The starting design was a 113-residue nanobody (VHH), and the model could not place it with any confidence on its target, the C-type lectin domain of mouse killer cell lectin-like receptor subfamily B member 1B, allele B. Nothing here was measured: all structures and effects on binding were computed.

Target: HRDKCFHVSQVSNTWKECRIDCDKKGATLLLIQDQEELRFLLDSIKEKYNSFWIGLSYTLTDMNWKWINGTAFNSDVLKITGVTENGSCAAISGEKVTSEGCSSDNRWICQ

Starting nanobody: QVQLQESGGGLVQAGGSLRLSCAASGNTSGFRNVGWYRQAPGKEREFVAAISYRGETAYADSVKGRFTISRDNAKNTVYLQMNSLKPEDTAVYYCASGNLDYWGQGTQVTVSS

Folding the sequences together gives this model.
Amino acid sequence: HRDKCFHVSQVSNTWKECRIDCDKKGATLLLIQDQEELRFLLDSIKEKYNSFWIGLSYTLTDMNWKWINGTAFNSDVLKITGVTENGSCAAISGEKVTSEGCSSDNRWICQ
Amino acid sequence: QVQLQESGGGLVQAGGSLRLSCAASGNTSGFRNVGWYRQAPGKEREFVAAISYRGETAYADSVKGRFTISRDNAKNTVYLQMNSLKPEDTAVYYCASGNLDYWGQGTQVTVSS
Repeated sequence: HRDKCFHVSQVSNTWKECRIDCDKKGATLLLIQDQEELRFLLDSIKEKYNSFWIGLSYTLTDMNWKWINGTAFNSDVLKITGVTENGSCAAISGEKVTSEGCSSDNRWICQ
Repeated sequence: QVQLQESGGGLVQAGGSLRLSCAASGNTSGFRNVGWYRQAPGKEREFVAAISYRGETAYADSVKGRFTISRDNAKNTVYLQMNSLKPEDTAVYYCASGNLDYWGQGTQVTVSS
């Protein structure tokens, strides 16, 4: 998105480890504002078949997804597909934002 | 979309018990993770308890040990068993699901001292 730089990993790890890696680099896991930004990101990413962790996770206590910057997820502007359970994390997969278990291995995007 | 209806509220003396129900109808595919919230007059709506489709539970500290959330997936219903009620529990209790997109109309719980 406009003047936004991001780095796509070449390896895979769990969501927590990917967040730690971004933090070590002075970056954060990707934040997506809405469907328009998602579409722009998808057009920029050449490897559309892969799954990539983003900075969004779910806890039962919040009963909602929350971005790692503390902002609550807004389903009016961005859609998440798949089953949401306690301990779910969000990834870009199949050109969509999808729910997956946080212990799965995915590549990731830092920003 | 899913429609949520609470029941089981009422007037009870302190130390008493009530059981709230949240029944889902319509498109129940959105009735997976379900929570109870409450709102007393002049206060913000606050989290009480939640249960995942698989049965994992979470509770606010103020109700732990007194309230129990459970579910019957065959009936698309979630329950809140409220024991050892205190006047501070007086509120309208709301059922919510769908990442807080869907809310019931609420049921009044009044705990008299």

Numbering is sequential along each chain, not by an antibody scheme. Each trial mutated the running best, initially this nanobody.

## Trial 1: N99→M

The N99→M variant was predicted to bind about as well as the starting design. Putting a flexible, hydrophobic side chain in place of this CDR3 amide left the binding mode unresolved, so there were no reliable contacts to compare. The mutation was dropped.

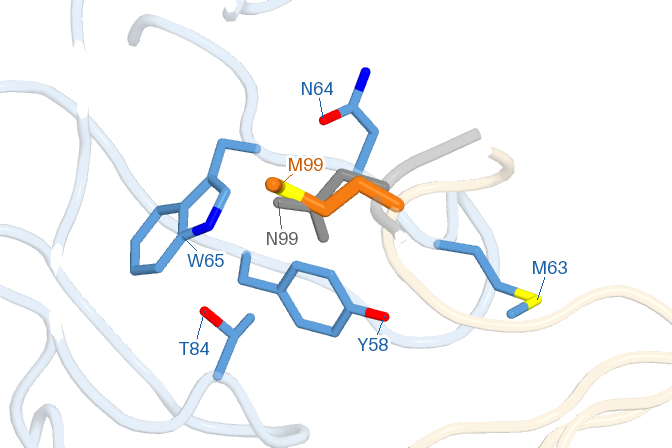
N99→M with target Y58, M63, N64, W65 and T84; in close-ups the old side chain is gray, the new one orange and the target's residues blue. In every panel, a dashed line is a polar contact in that particular model; only those that persist from model to model count as bonds in the text.

## Trial 2: E56→D, A96→F, L100→W

Swapping in E56→D, A96→F and L100→W left a weaker predicted binder. This shortened an acid in CDR2 and added two bulky aromatics to CDR3. With neither design reliably docked, contacts could not explain the decline, and the starting design stayed.

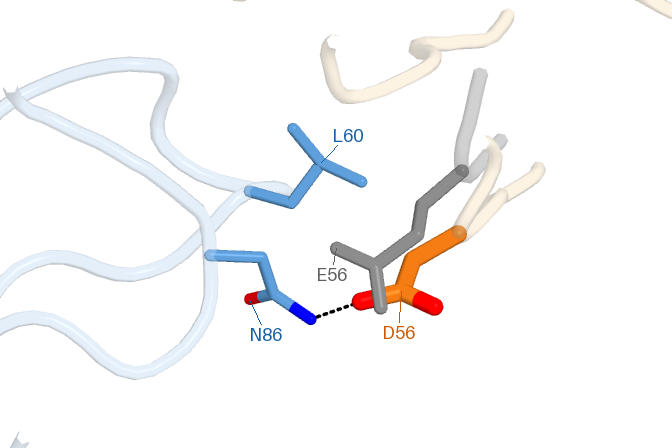
E56→D with target L60 and N86.

## Trial 3: S52→D

Given S52→D, the model expected improved binding. A defined pose emerged, in which D52 in CDR2 lay against target L60 and hydrogen-bonded to the backbone of target N86. Aspartate reaches farther than serine and is a strong hydrogen-bond acceptor, which may have anchored the loop despite the like charge of target E85 nearby. This became the running best.

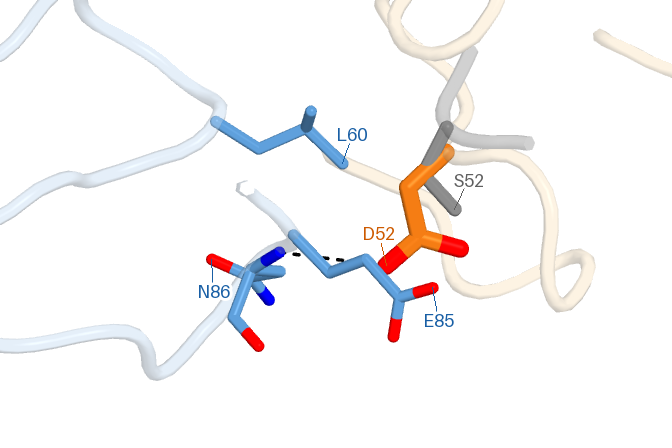
S52→D with target L60, E85 and N86.

## Trial 4: V34→Q, I51→Y, R54→Y

With V34→Q, I51→Y and R54→Y, predicted affinity fell far below the running best, and the pose became uncertain. R54 in CDR2 had formed a salt bridge with target E85, which tyrosine cannot do, and a hydrogen bond to the target's N86 backbone. V34 and I51 had only grazed target M63 and L60, respectively, but such positions usually face the nanobody's core, so larger replacements may have disturbed the loops. The three effects could not be separated, and all three mutations were discarded.

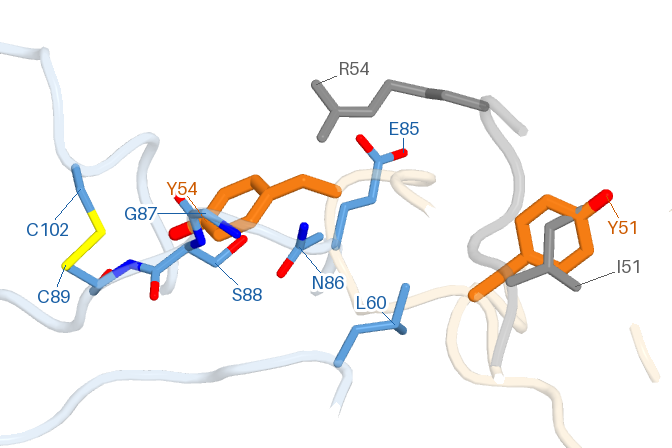
R54→Y and I51→Y overlaid on the earlier pose, with target L60, E85 and N86.

## Trial 5: N33→D, Y53→R, N99→L

Grafting N33→D, Y53→R and N99→L onto the running best greatly improved its predicted grip. In CDR1, D33 kept asparagine's hydrogen bond to target Y58, traded a hydrogen bond to the target's T84 backbone for one to the N86 backbone, and nestled against Y58, L60, E85 and N86. Y53 had made no steady contact, whereas R53 formed a salt bridge with target E85, perhaps offsetting the repulsion between that acid and D33. N99 had only brushed the surface, while hydrophobic L99 rested on target Y58, W65 and T84.

Meanwhile, D52 moved its hydrogen bond from the backbone of target N86 to the side chain, and R54 stopped leaning on target E85. No single mutation could claim the gain, and all three were carried forward.

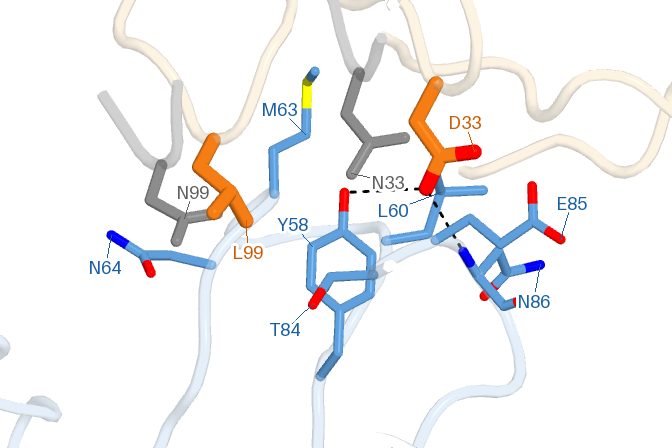
N33→D and N99→L with target Y58, L60, M63, T84, E85 and N86.

## Trial 6: R32→Y, D33→N, A96→V

The R32→Y, D33→N, A96→V variant was expected to bind much less tightly than the running best. R32 in CDR1 had lain on target V83 and formed a salt bridge with E85, but Y32 merely skimmed T84. N33 lost the hydrogen bonds to target Y58 and N86, and D52 also let go of N86. V96 and framework F47 gained contact with target M63, while framework Y37 lost it. The new packing apparently could not replace the polar network, and the variant was set aside.

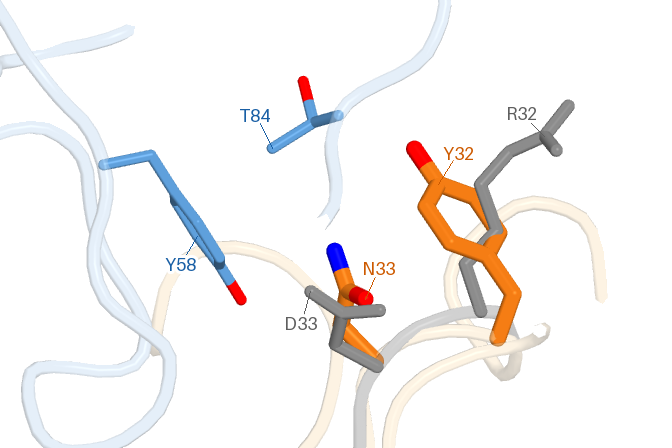
D33→N and R32→Y with target Y58 and T84, the old binder overlaid on the new pose.

## Trial 7: R32→I, D52→K, L100→A

Swapping in R32→I, D52→K and L100→A made a far weaker predicted binder, with no dependable pose. Isoleucine could not bridge to target E85, lysine could not accept a hydrogen bond from target N86, and alanine offered little of leucine's bulk against target M63. Any of these could have mattered, and none was kept.

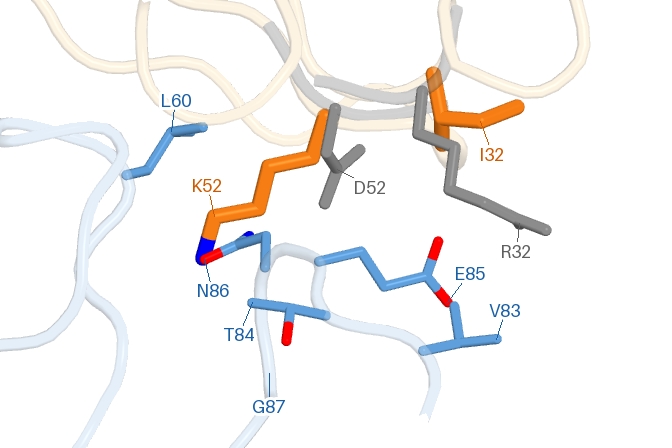
D52→K and R32→I overlaid on the earlier pose, with target L60, V83, E85 and N86.

## Trial 8: R32→L

Given R32→L alone, the model expected sharply diminished binding and could no longer settle on a pose. Leucine could in principle cover target V83, but it has no charge to pair with E85. Together with the tyrosine and isoleucine variants, this suggested that the salt bridge was the important part of arginine's job. R32 stayed.

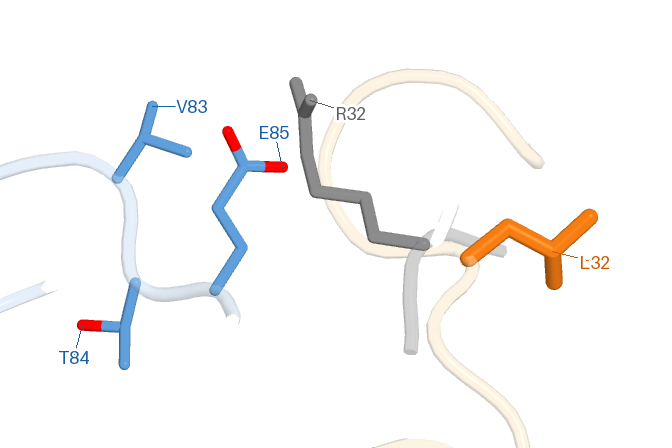
R32→L overlaid on the earlier pose, with target V83, T84 and E85.

## Trial 9: S97→K

With S97→K, predicted affinity rose above the running best. The residue's own contacts did not explain this, since serine and lysine alike only grazed target M63. Elsewhere, though, F47 came to rest on M63, and L99 gained a backbone-to-backbone hydrogen bond with it. The lysine may have acted indirectly, by adjusting how CDR3 sat. It was carried forward.

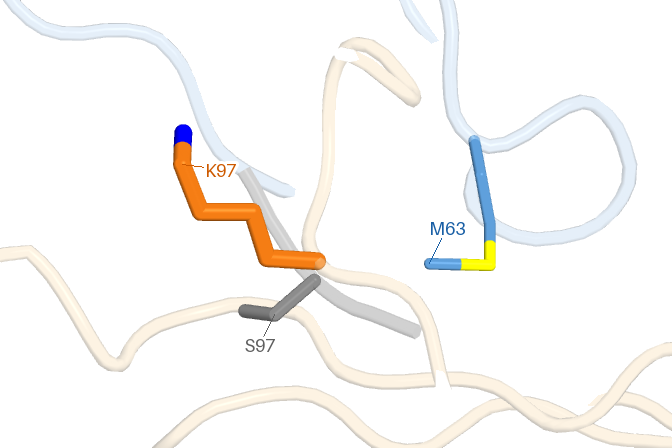
S97→K with target M63.

## Trial 10: A50→P

Grafting A50→P onto the running best greatly loosened its predicted grip and left the docking uncertain. A50, at the base of CDR2, had fitted against target L60 and M63. Proline is also nonpolar, but its ring adds bulk and removes a backbone NH, which could have crowded that contact or distorted the strand. Alanine was retained.

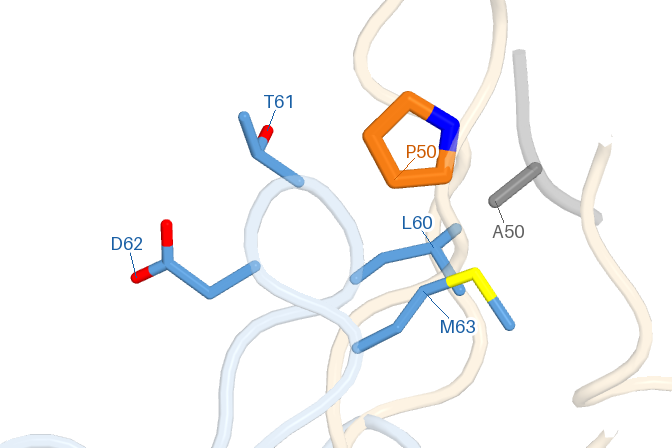
A50→P overlaid on the earlier pose, with target L60, T61, D62 and M63.

## Trial 11: V34→P, D52→F, A96→L

The V34→P, D52→F, A96→L variant was predicted to bind far less tightly, and it had no reliable placement. Phenylalanine could not reproduce D52's hydrogen bond to target N86. V34 and A96 had hardly reached target M63, so any harm from those mutations more likely came through the nanobody's own structure. The set was dropped, with the cause unresolved.

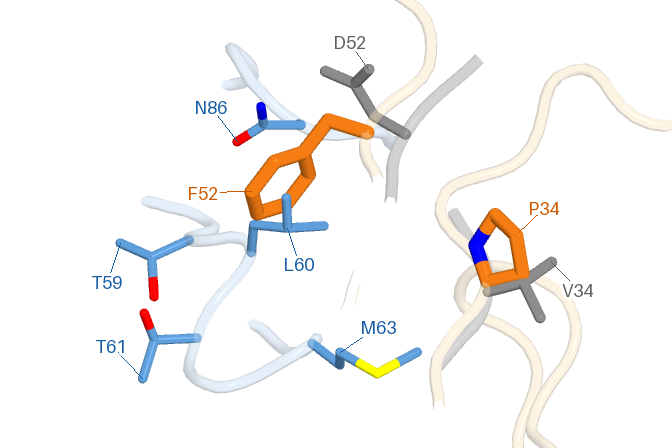
D52→F and V34→P overlaid on the earlier pose, with target L60, M63 and N86.

## Trial 12: D52→Y

Swapping in D52→Y left a much weaker predicted binder that the model could not dock with confidence. Tyrosine can hydrogen-bond, but its hydroxyl sits at the end of a large ring, probably ill placed for target N86. A compact acceptor seemed to suit this spot, consistent with the results for serine, lysine and phenylalanine. D52 remained.

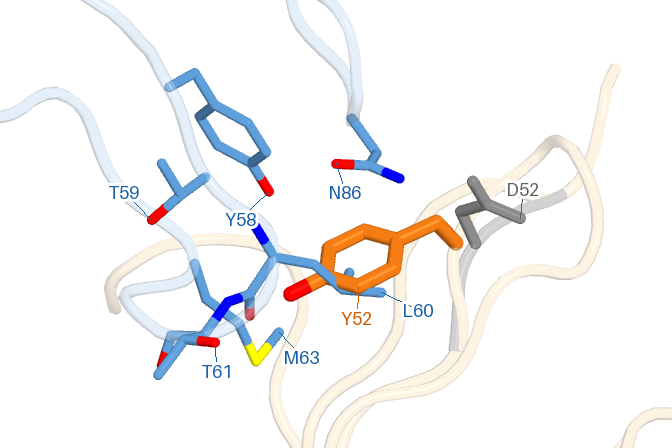
D52→Y overlaid on the earlier pose, with target Y58, L60, M63 and N86.

## Trial 13: A50→I

Given A50→I, the model expected greatly diminished binding, and the pose lost its definition. A larger hydrophobe might look attractive beside target L60 and M63, but alanine already touched both. As with proline, the likely problem was that the space held little more than a methyl group. The mutation was discarded.

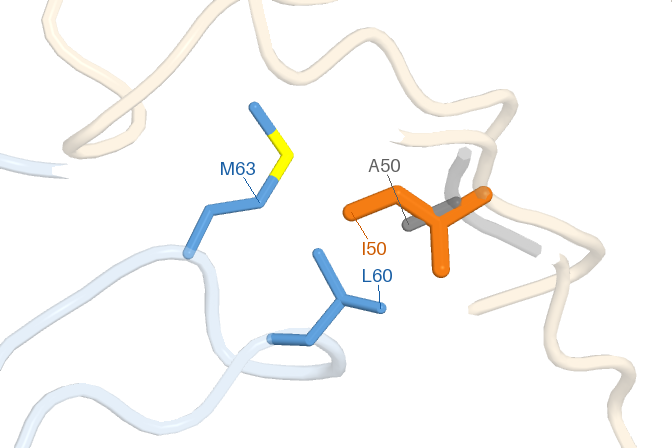
A50→I with target L60 and M63.

## Trial 14: D33→N

With D33→N alone, predicted affinity dropped far below the running best, and no trustworthy pose remained. The mutation preserved size and removed a like charge near target E85. However, D33 had hydrogen-bonded to target Y58 and the N86 backbone, and an amide is a weaker acceptor than a carboxylate. Asparagine had allowed a pose in trial 3, but in this interface those bonds apparently outweighed the repulsion. D33 was kept.

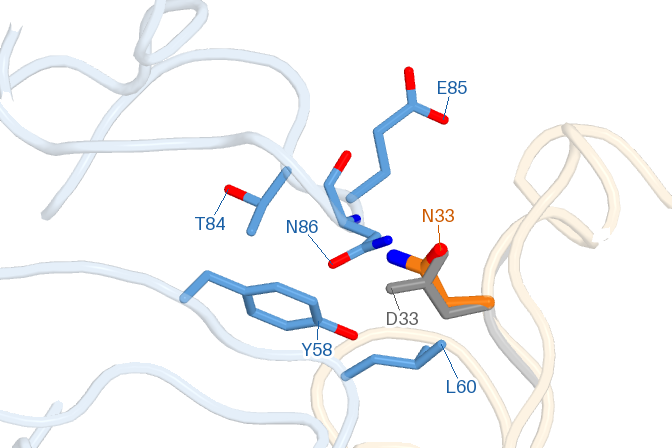
D33→N overlaid on the earlier pose, with target Y58, L60, T84, E85 and N86.

## Trial 15: R53→Y, E56→D, L99→N

Grafting R53→Y, E56→D and L99→N onto the running best loosened its predicted grip considerably. Y53 still lay against target E85 but lost the salt bridge, and R32 no longer pressed against that glutamate. N99 kept the backbone hydrogen bond with target M63 and the contact with T84, but gave up Y58. Position 56 remained peripheral with either acid. The two reversions were the likelier causes, though neither was isolated, and the variant was dropped.

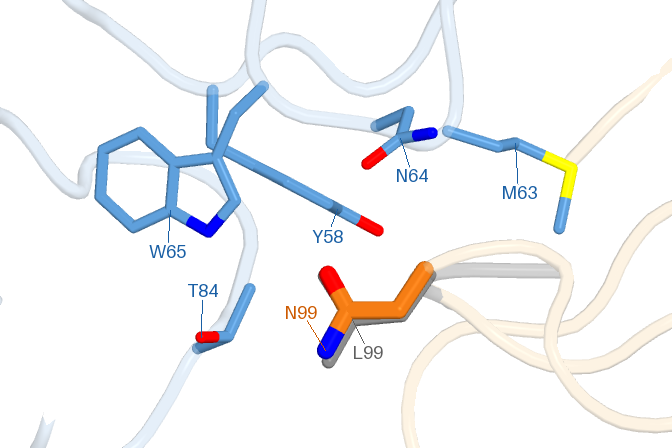
L99→N with target Y58, M63, N64, W65 and T84.

## Trial 16: I51→V

The I51→V variant was expected to bind about as well as the running best. Both side chains made only glancing contact with target L60, so removing one carbon probably changed little at the interface. I51 stayed.

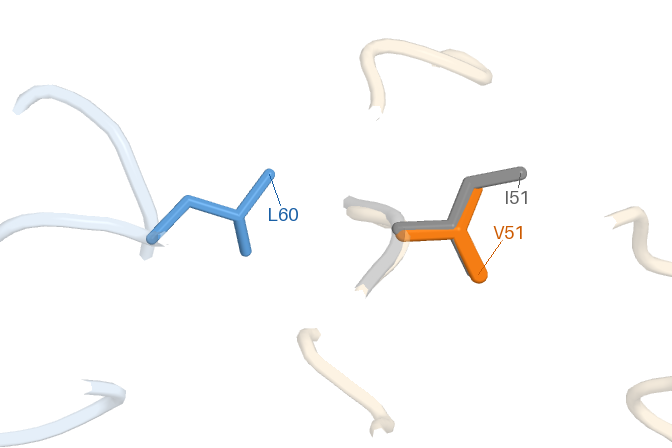
I51→V with target L60.

## What this target wants

The best design overall came from trial 9 and carried N33→D, S52→D, Y53→R, S97→K and N99→L. It had a confidently modelled interface and was predicted to bind far better than the start.

Final nanobody: QVQLQESGGGLVQAGGSLRLSCAASGNTSGFRDVGWYRQAPGKEREFVAAIDRRGETAYADSVKGRFTISRDNAKNTVYLQMNSLKPEDTAVYYCAKGLLDYWGQGTQVTVSS

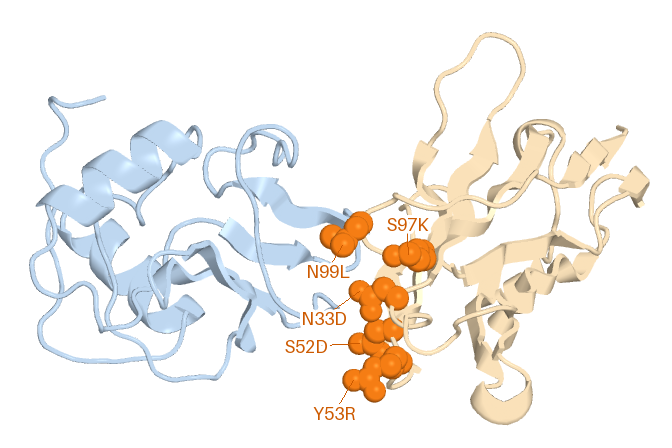
The whole final complex, with the target pale blue, the binder pale orange and side chains that differ from the start as orange spheres.

On the target's V83–N86 loop, the predictions favored arginines at binder positions 32 and 53, both paired with target E85. They also favored short acidic acceptors: binder D33 for target Y58 and the N86 backbone, and binder D52 for the N86 side chain. Single mutations supported R32, D33 and D52, while R53 was only tested alongside other changes.

Around target Y58, L60 and M63, the predictions favored close nonpolar packing. Binder A50 fitted against L60 and M63, A58 against L60, and Y37, F47 and L100 against M63. Binder L99 covered target Y58 and T84 while its backbone bonded to M63. Lysine at binder position 97 helped, probably indirectly, and position 51 tolerated valine.

By these predictions, the things to avoid are losing the positive charge at binder position 32, replacing D33 with its amide, putting a large side chain at 52, and exchanging A50 for proline or a bulkier hydrophobe.